Substitutions in an antibody Fv modelled against a Neisseriaceae Fis-like protein

A surface that mixes acidic, basic and nonpolar side chains with exposed backbone poses a chemical problem: a binder must cover the nonpolar parts while replacing the hydrogen bonds that polar groups made with water. The target here, a putative Fis-like DNA-binding protein from Neisseriaceae, presented such a surface across its helices and loops. All structures were models, and all binding effects were predicted from them rather than measured.

Target sequence: MQKNAPDIAECITKNLYEYFNDLNGEEPKNVYEMVMVQVEKPLLQHVLEKCGGNQCKAAEILGMNRNTLRKKLLQHDLLS

Starting Fv: VH: EVQLVESGGGLVQPGGSLRLSCAASGFTISEHVMTWVRQAPGKGLEWVSVIGFLGSTYYADSVKGRFTISRHNSKNTLFLQMNSLRAEDTAVYYCARLDILGTFAVWGQGTTVTVSS VL: DIQMTQSPSSLSASVGDRVTITCRASQSIYDDLNWYQQKPGKAPKLLIFAADNLQTGAPSRFSGSGSGTDFTLTISSLQPEDFATYYCQQSMGWGNITFGQGTKLEIK

Folding the sequences together gives this model.
């Protein structure tokens, strides 16, 4: 990681502070999914790019089996 | 509506150059893997080139060193620069979007390139 | 490179016939096999993806099966509009995309 790159934890914390502060009396909903979708998509895209689109290699780097990766890729493609 | 529209095809002499364009609408080109596929007259489909999410590029051996894939994100447009053209490059050239699952569900109409003396 | 071999190269059949086209990969591609229909002068049209999933808008008479190296496209009851060339395709990586040579289907 570059020294000048934002810390992932810090980015999540700042965004959650803004989210909770901007609710204006509404109830927070689906916060786990909201955060994980935003983190997971760029993670998968970056690793796929490094692997030249090879899902077997990408799964190995991500520490998951190929079927799990494939399901996550489909989930994010449907959300795009 | 998701659409791809190719342009820039034409007649060119061997050794010449041509630049193909593919304008995308209904989606953001930089969020997808984009591809060129060609089809010589009376022949099958042949993959030509791919550009990834973060700009990595891949080429078929038959075009490597002569063709360059690129995109201009603010114009939402894909390009194929073709140099040192040969008669065997004569084909209809399609741009297509490669899905995460390795499928081509979105194609342009194609643009014809003819390389002839 | 992964070679994709289609069989047969061409065939003729009558309206109402059951038609089967096969595709063999030179190595395992799991279920990452797609089928396309192409009519003269038109871009290819996706019919089946991931071996056995029917693309939205494709007629239900089309079905796919197989995994690993051997795959089959079936048309359960051939219609006049099914006259076309059919291609299988795999993409195991962005620099590793191949199509079969095509199967031309003629209606008697």
């Amino acid at each position: 990681m570059q020294k000048n790159a934002p810390d992932i934890a810090e980015c999540i914390t700042k965004n959650l502070y803004e989210y909770f502060n901007d609710l204006n009396g509404e109830e927070p909903k689906n916060v786990y999914e909201m955060v994980m979708v935003q983190v997971e998509k760029p993670l998968l895209q970056h690793v796929l790019e490094k692997c030249g689109g090879n899902q077997c290699k990408a799964a190995e780097i991500l520490g998951m089996n190929r079927n799990t990766l494939r399901k996550k890729l489909l989930q994010h493609d449907l959300l795009s | 509506e998701v659409q791809l529209v190719e342009s820039g095809g034409g007649l060119v002499q061997p050794g010449g150059s041509l630049r193909l364009s593919c304008a995308a609408s209904g989606f953001t080109i930089s969020e997808h893997v984009m591809t060129w596929v060609r089809q010589a007259p009376g022949k099958g489909l042949e993959w030509v080139s791919v550009i990834g999410f973060l700009g990595s590029t891949y080429y078929a051996d038959s075009v490597k060193g002569r063709f360059t894939i690129s995109r201009h994100n603010s114009k939402n447009t894909l390009f194929l620069q073709m140099n040192s053209l040969r008669a065997e490059d004569t084909a209809v050239y399609y741009c297509a979007r490669l899905d995460i699952l390795g499928t081509f569900a979105v194609w342009g109409q194609g643009t014809t390139v003819t390389v002839s003396s | 490179d992964i070679q994709m071999t289609q069989s047969p190269s061409s065939l003729s059949a009558s309206v109402g016939d059951r038609v089967t086209i096969t595709c063999r990969a030179s190595q395992s591609i799991y279920d990452d096999l797609n089928w396309y229909q192409q009519k003269p002068g038109k871009a290819p049209k996706l019919l089946i993806f991931a071996a056995d999933n029917l693309q939205t808008g494709a007629p239900s008479r089309f079905s796919g099966s197989g995994s690993g190296t051997d795959f089959t496209l079936t048309i359960s009851s051939l219609q006049p509009e099914d006259f076309a060339t059919y291609y299988c395709q795999q993409s195991m990586g962005w620099g590793n995309i191949t199509f079969g040579q095509g199967t031309k289907l003629e209606i008697k």

Heavy- and light-chain residues carry the prefixes H: and L:, target residues have none, and numbering is sequential along each chain. Each mutant was compared with the parent, the best design up to that point.

(1) The substitutions were H:G55F, L:A50S and L:G93P. H:G55 had hydrogen-bonded to E49 through its backbone, L:A50 had grazed R70, and L:G93 had skimmed the G52–N54 loop. The mutant's predicted affinity sank below the parent's. H:F55 kept the backbone bond, L:S50 hydrogen-bonded to R70, and L:P93 packed against N54. These contacts did not explain the decline, although replacing flexible glycines may have strained the binder's loops.

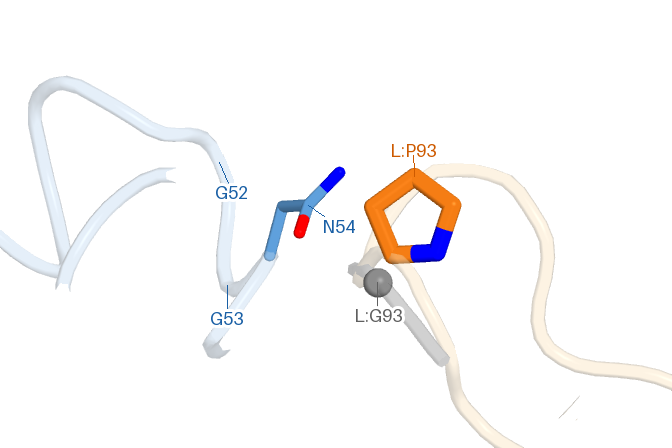
L:G93P beside G52, G53 and N54, with the old side chain gray, the new one orange and target residues blue. Each close-up shows one of several predicted models, with close polar atoms joined by dashes; only those that persist from model to model count as bonds in the text.

(2) H:F53W was paired with L:G93E. H:F53, in CDR-H2, had rested on the helical residues Q45 and L48, its backbone bonded to E49; L:G93 had lain lightly against G52–N54. The mutant was predicted to perform on par with the parent, which was retained. Tryptophan reproduced the phenylalanine's contacts and L:E93 packed against N54, while L:W94 lost L48. The larger ring thus appeared to be tolerated.

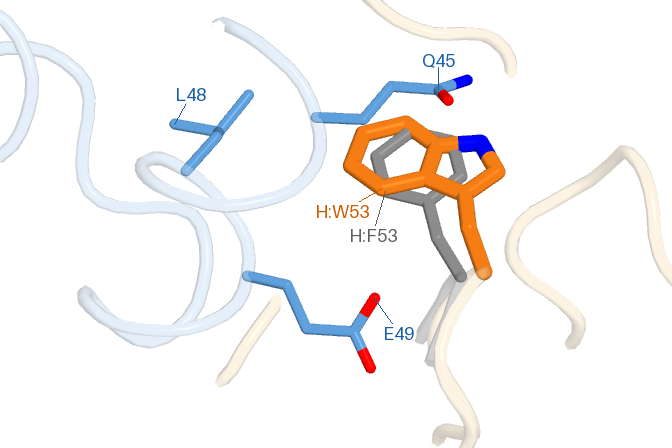
H:F53W with Q45, L48 and E49.

(3) H:G52Y, H:L101F and L:Y30I were combined. H:G52 had brushed E49, H:L101 had brushed R70 and L74, and L:Y30 had lain against C56 and R66. The combination strongly disfavored predicted binding. No reliable bound arrangement emerged, so new contacts could not be assigned. Crowding by either added ring was possible but unproven.

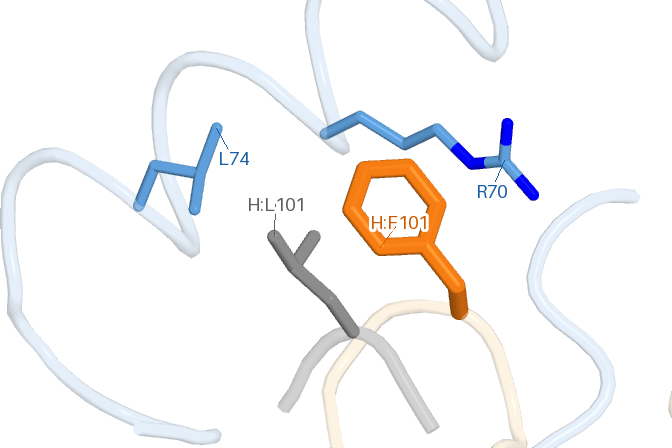
H:L101F with R70 and L74.

(4) This mutant carried H:F53Y, H:S56I and L:D31Q. H:F53 had covered Q45 and L48, H:S56 had bonded to E49 through both backbone and hydroxyl, and L:D31 had formed a salt bridge with R70. Modelled with the target, it was seemingly a weaker binder. H:Y53 packed on Q45 and E49 but left L48, isoleucine lacked the hydroxyl for E49, and neutral L:Q31 made no lasting contact. Any of these losses could have contributed.

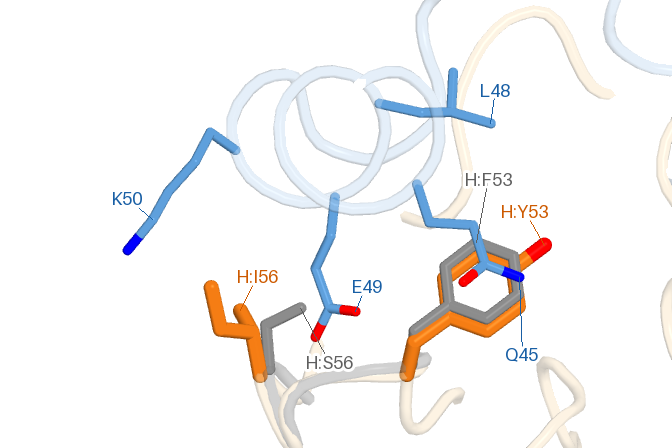
H:F53Y and H:S56I with Q45, L48, E49 and K50.

(5) H:E31I, H:F53N and H:L54G were introduced together. H:E31 had grazed Q45, while H:F53 and H:L54 had covered Q45, H46, L48 and E49 between them. Relative to the parent, predicted binding deteriorated sharply. H:I31 had no stable partner, H:N53 scarcely reached E49, and H:G54 kept only its backbone bond; H:G55 also let go of E49. Stripping the large nonpolar side chains probably uncovered the helix and loosened the loop around that glutamate.

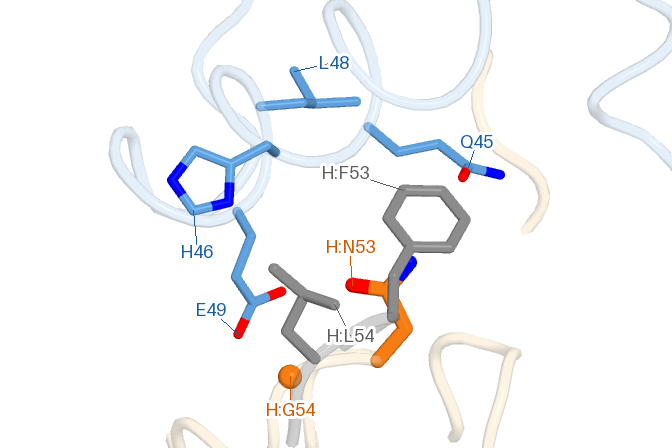
H:F53N and H:L54G with Q45, H46, L48 and E49.

(6) The light chain received L:Y30L and L:G93S. The tyrosine, in CDR-L1, had packed against C56 and R66, and the glycine, in CDR-L3, had skimmed G52–N54. Predicted affinity rose above the parent's, and both substitutions were carried forward. L:L30 and L:S93 touched the same residues as their predecessors, but only lightly. The contacts offered no explanation for the gain.

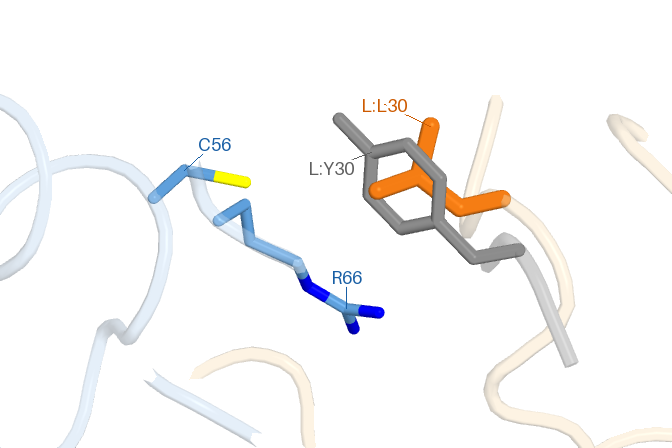
L:Y30L with C56 and R66.

(7) The substitutions were H:I100A, L:A50D and L:M92L. H:I100, in CDR-H3, had packed on L73 and D77 with a backbone bond to Q55; L:A50 had grazed R70, and L:M92 had grazed G53–Q55. The mutant was predicted to perform better than the parent and replaced it. H:A100 packed on L73 and L78 and bonded backbone to backbone with L78, L:D50 formed a salt bridge with R70, and L:L92 remained peripheral. H:F53 gained L78 and H:D99 engaged L79 and S80, although H:L101 lost L74. The smaller alanine may have let the target's C-terminal tail settle closer, and the aspartate complemented an arginine, but their effects were not separated.

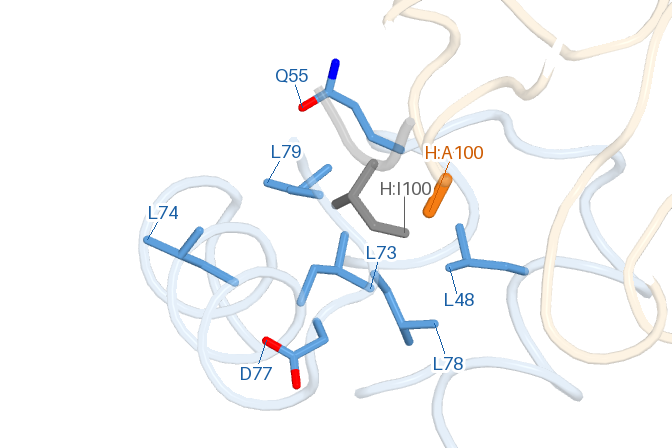
H:I100A with L48, Q55, L73, L74, D77, L78 and L79.

(8) H:A105T, L:L92N and L:W94H were combined. H:A105 had brushed S80 and L:L92 had brushed G53 and N54, whereas L:W94 had spanned L48, E49, G52 and G53, with a backbone bond to G52. Together they strongly disfavored predicted binding. H:T105 packed on S80 and L:N92 stayed marginal, but L:H94 kept only the packing on G52 and G53. H:F53 also lost L48, and H:D99 a bond to S80. A glycine pair exposes flat backbone suited to a broad ring, so the smaller histidine was the likeliest cause.

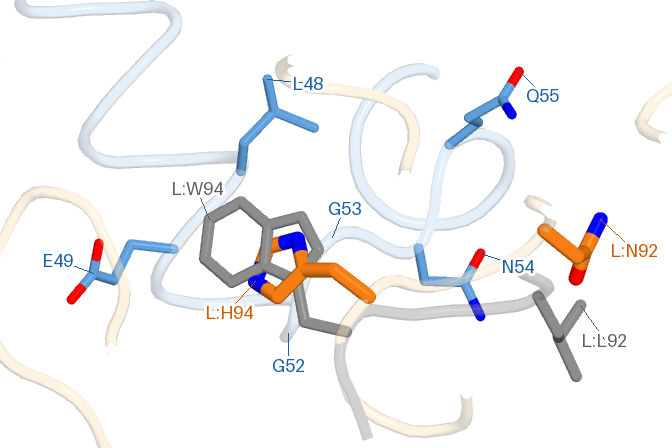
L:W94H and L:L92N with L48, E49 and G52–Q55.

(9) This mutant carried L:L30Y, L:D32N and L:N96S. L:L30 had come to rest on R66, L:D32 had bridged R66 and R70 and hydrogen-bonded to Q55, and L:N96 had had no persistent contact. In the model it was seemingly a weaker binder. L:N32 hydrogen-bonded to Q55 and R66 but could form no salt bridges, and neither L:Y30 nor L:S96 engaged the target. Losing a negative charge beside the arginines probably mattered, and a new H:E31–K41 salt bridge did not compensate.

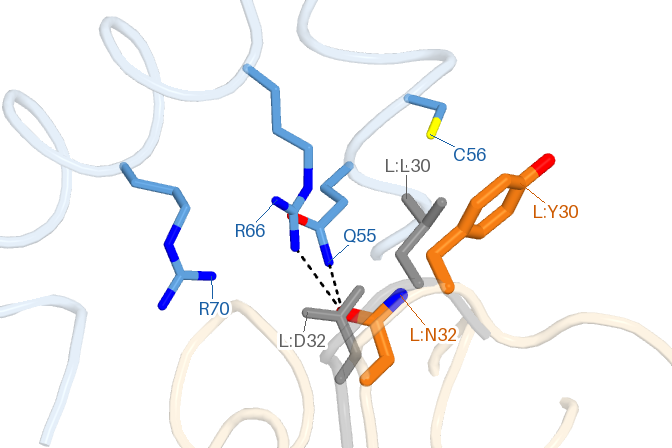
L:D32N and L:L30Y with Q55, C56, R66 and R70.

(10) L:L30Y and L:L92M restored two starting residues, replacing leucines that had packed on R66 and grazed G53 and N54, respectively. Predicted binding deteriorated relative to the parent. Yet L:Y30 contacted both C56 and R66, L:M92 gained a backbone bond to Q55, and H:D99 packed on S80. At least one leucine was therefore preferred, for reasons the contacts did not reveal.

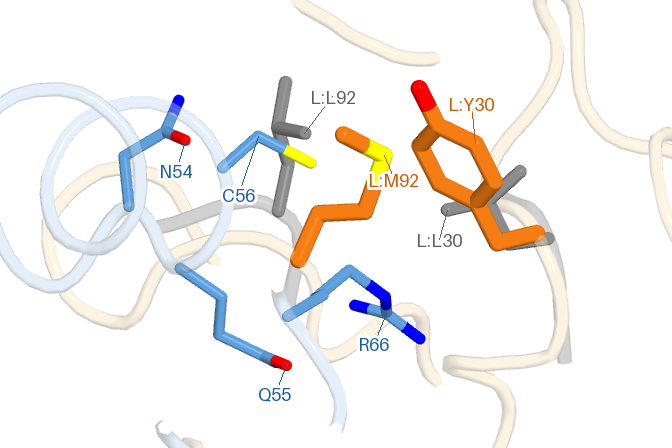
L:L30Y and L:L92M with N54, Q55, C56 and R66.

(11) H:F53V, H:S56T and L:L30M were introduced together. H:F53 had covered Q45, L48 and L78, H:S56 had bonded to E49, and L:L30 had lain on R66. Predicted affinity fell below the parent's. Threonine preserved the serine's bonds and methionine added C56, but valine kept only the backbone bond to E49. CDR-H3 also shifted its contacts, gaining Q55, L74 and D77 while H:D99 released L79 and S80. Valine was probably too short to replace the ring.

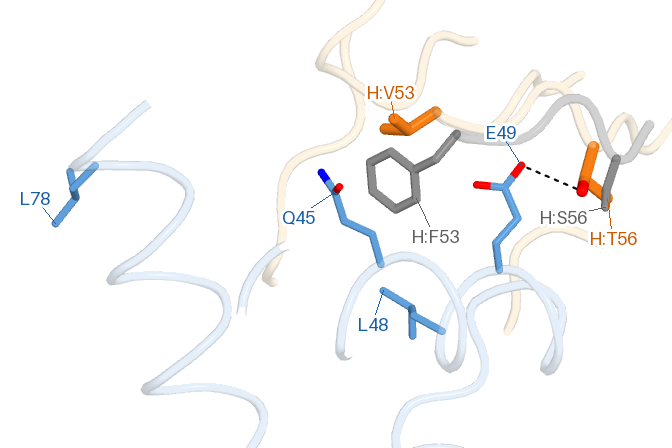
H:F53V and H:S56T with Q45, L48, E49 and L78.

(12) H:S56Y was paired with L:L30M, replacing the serine bonded to E49 and the leucine against R66. The mutant was predicted to perform far worse than the parent. H:Y56 packed on E49 and K50 and kept the backbone bond, but lost the side-chain bond; L:M30 again reached C56. Despite new contacts elsewhere, both H:F53 and L:W94 lost L48. Because the methionine had also appeared in the milder decline of mutant 11, the bulky tyrosine was the stronger suspect.

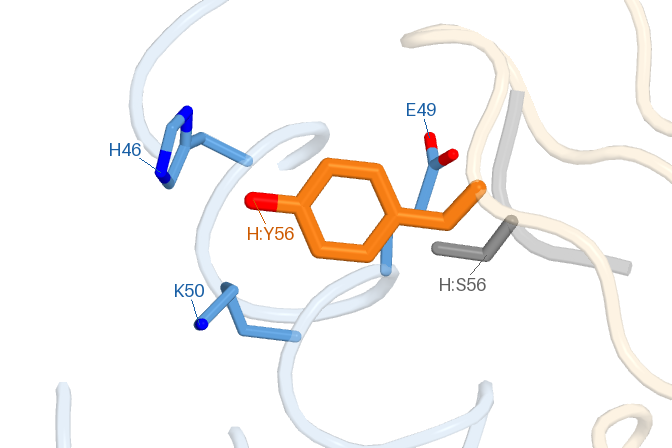
H:S56Y with H46, E49 and K50.

(13) The heavy chain received H:F53V and H:T103I. The phenylalanine had covered Q45, L48 and L78, and the threonine had only brushed S80. The pair disfavored predicted binding. H:V53 again made only its backbone bond, and H:I103 had no lasting partner. L:W94 lost L48 and its bond to G52, which passed to L:G95, and H:D99 lost a bond to S80. The recurrence of this decline with valine supported a need for a large side chain at H:53.

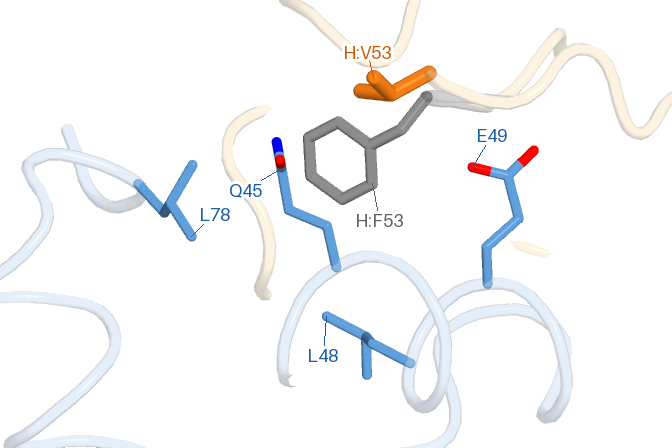
H:F53V with Q45, L48, E49 and L78.

(14) The substitutions were H:F53W, H:L54F and L:S93D. H:F53 had packed on Q45, L48 and L78, H:L54 on H46 and E49, and L:S93, in this parent, on N54. Modelled with the target, the mutant was seemingly a stronger binder, and it became the parent. H:W53 and L:D93 kept their predecessors' contacts, H:F54 extended to Q45, and H:L101 gained L48. The adjacent rings plausibly covered the helix more fully while preserving the backbone bonds to E49.

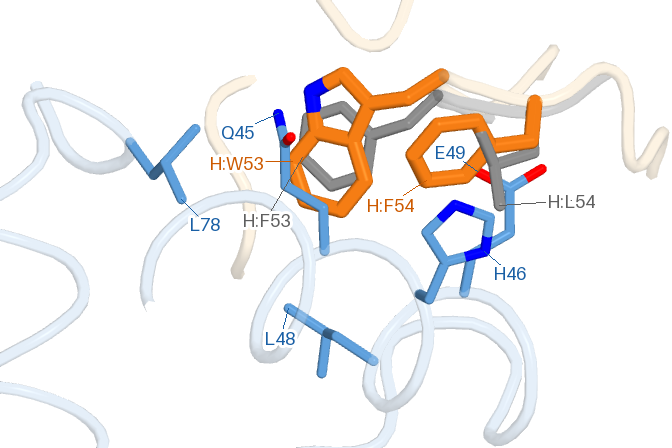
H:F53W and H:L54F with Q45, H46, L48, E49 and L78.

(15) H:W53F and H:F54L reversed those heavy-chain substitutions while retaining L:D93. The two rings had jointly covered Q45, H46, L48, E49 and L78. Predicted binding deteriorated. H:F53 kept the tryptophan's partners, but H:L54 no longer reached Q45; H:Y58 lost G52 and H:L101 lost L48, while H:E31 gained a salt bridge with K41. This isolated a benefit of the pair. Given the neutral result of mutant 2, H:F54 may have contributed more, though it was never tested alone.

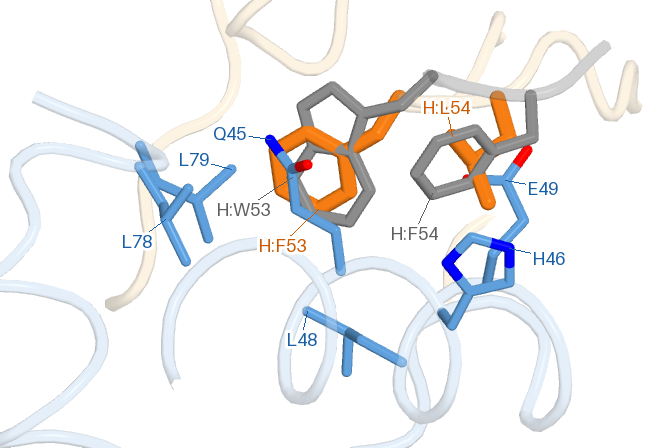
H:W53F and H:F54L with Q45, H46, L48, E49, L78 and L79.

(16) H:G52S, H:Y58E and L:L92R were combined. H:G52 had grazed E49, H:Y58 had packed on target G52, and L:L92 had skimmed G53 and N54. Predicted affinity sank below the parent's. H:S52 gained packing and a hydrogen bond with E49, but H:E58 made no stable contact, L:R92 stayed peripheral, and H:L101 lost L48. Lost aromatic packing, or an acid introduced near E49, may have outweighed the new bond.

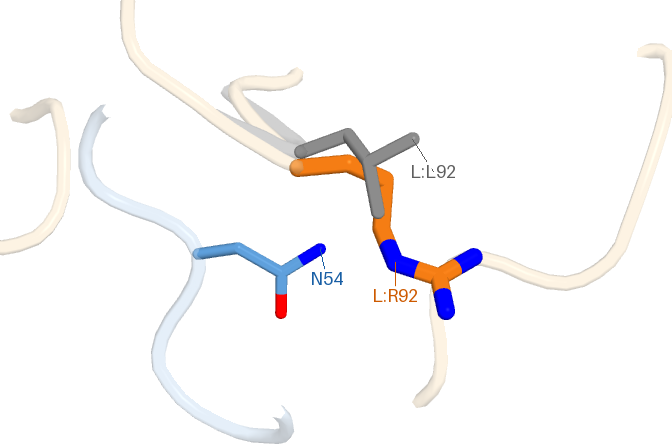
L:L92R with N54.

The best design overall was mutant 14, predicted to bind far better than the starting Fv, from which it differed by H:F53W, H:L54F, H:I100A, L:Y30L, L:A50D, L:M92L and L:G93D.

Final Fv: VH: EVQLVESGGGLVQPGGSLRLSCAASGFTISEHVMTWVRQAPGKGLEWVSVIGWFGSTYYADSVKGRFTISRHNSKNTLFLQMNSLRAEDTAVYYCARLDALGTFAVWGQGTTVTVSS VL: DIQMTQSPSSLSASVGDRVTITCRASQSILDDLNWYQQKPGKAPKLLIFDADNLQTGAPSRFSGSGSGTDFTLTISSLQPEDFATYYCQQSLDWGNITFGQGTKLEIK

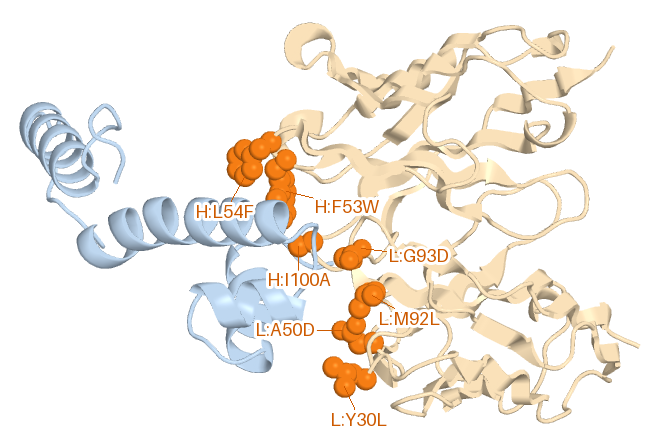
The whole final complex, with the target pale blue, the binder pale orange and side chains that differ from the start as orange spheres.

The predictions favored large aromatics at H:53 and H:54 over Q45, H46, L48 and L78, with the backbone of H:53–56 and a small hydroxyl side chain at H:56 holding E49. They favored tryptophan at L:94 against the G52–G53 loop, with H:Y58 alongside, and aspartates at L:31, L:32 and L:50 facing R66 and R70. In the preferred CDR-H3, a small H:A100 and an aliphatic H:L101 met the target's leucines, while H:D99 bonded to S80. Leucines at L:30 and L:92 were preferred as a pair despite sparse contacts. Although substitutions were always tested in combination, the models argued against shrinking H:53, H:54 or L:94, placing bulk at H:56, neutralizing the aspartates facing the arginines, or assuming that an added contact meant stronger predicted binding.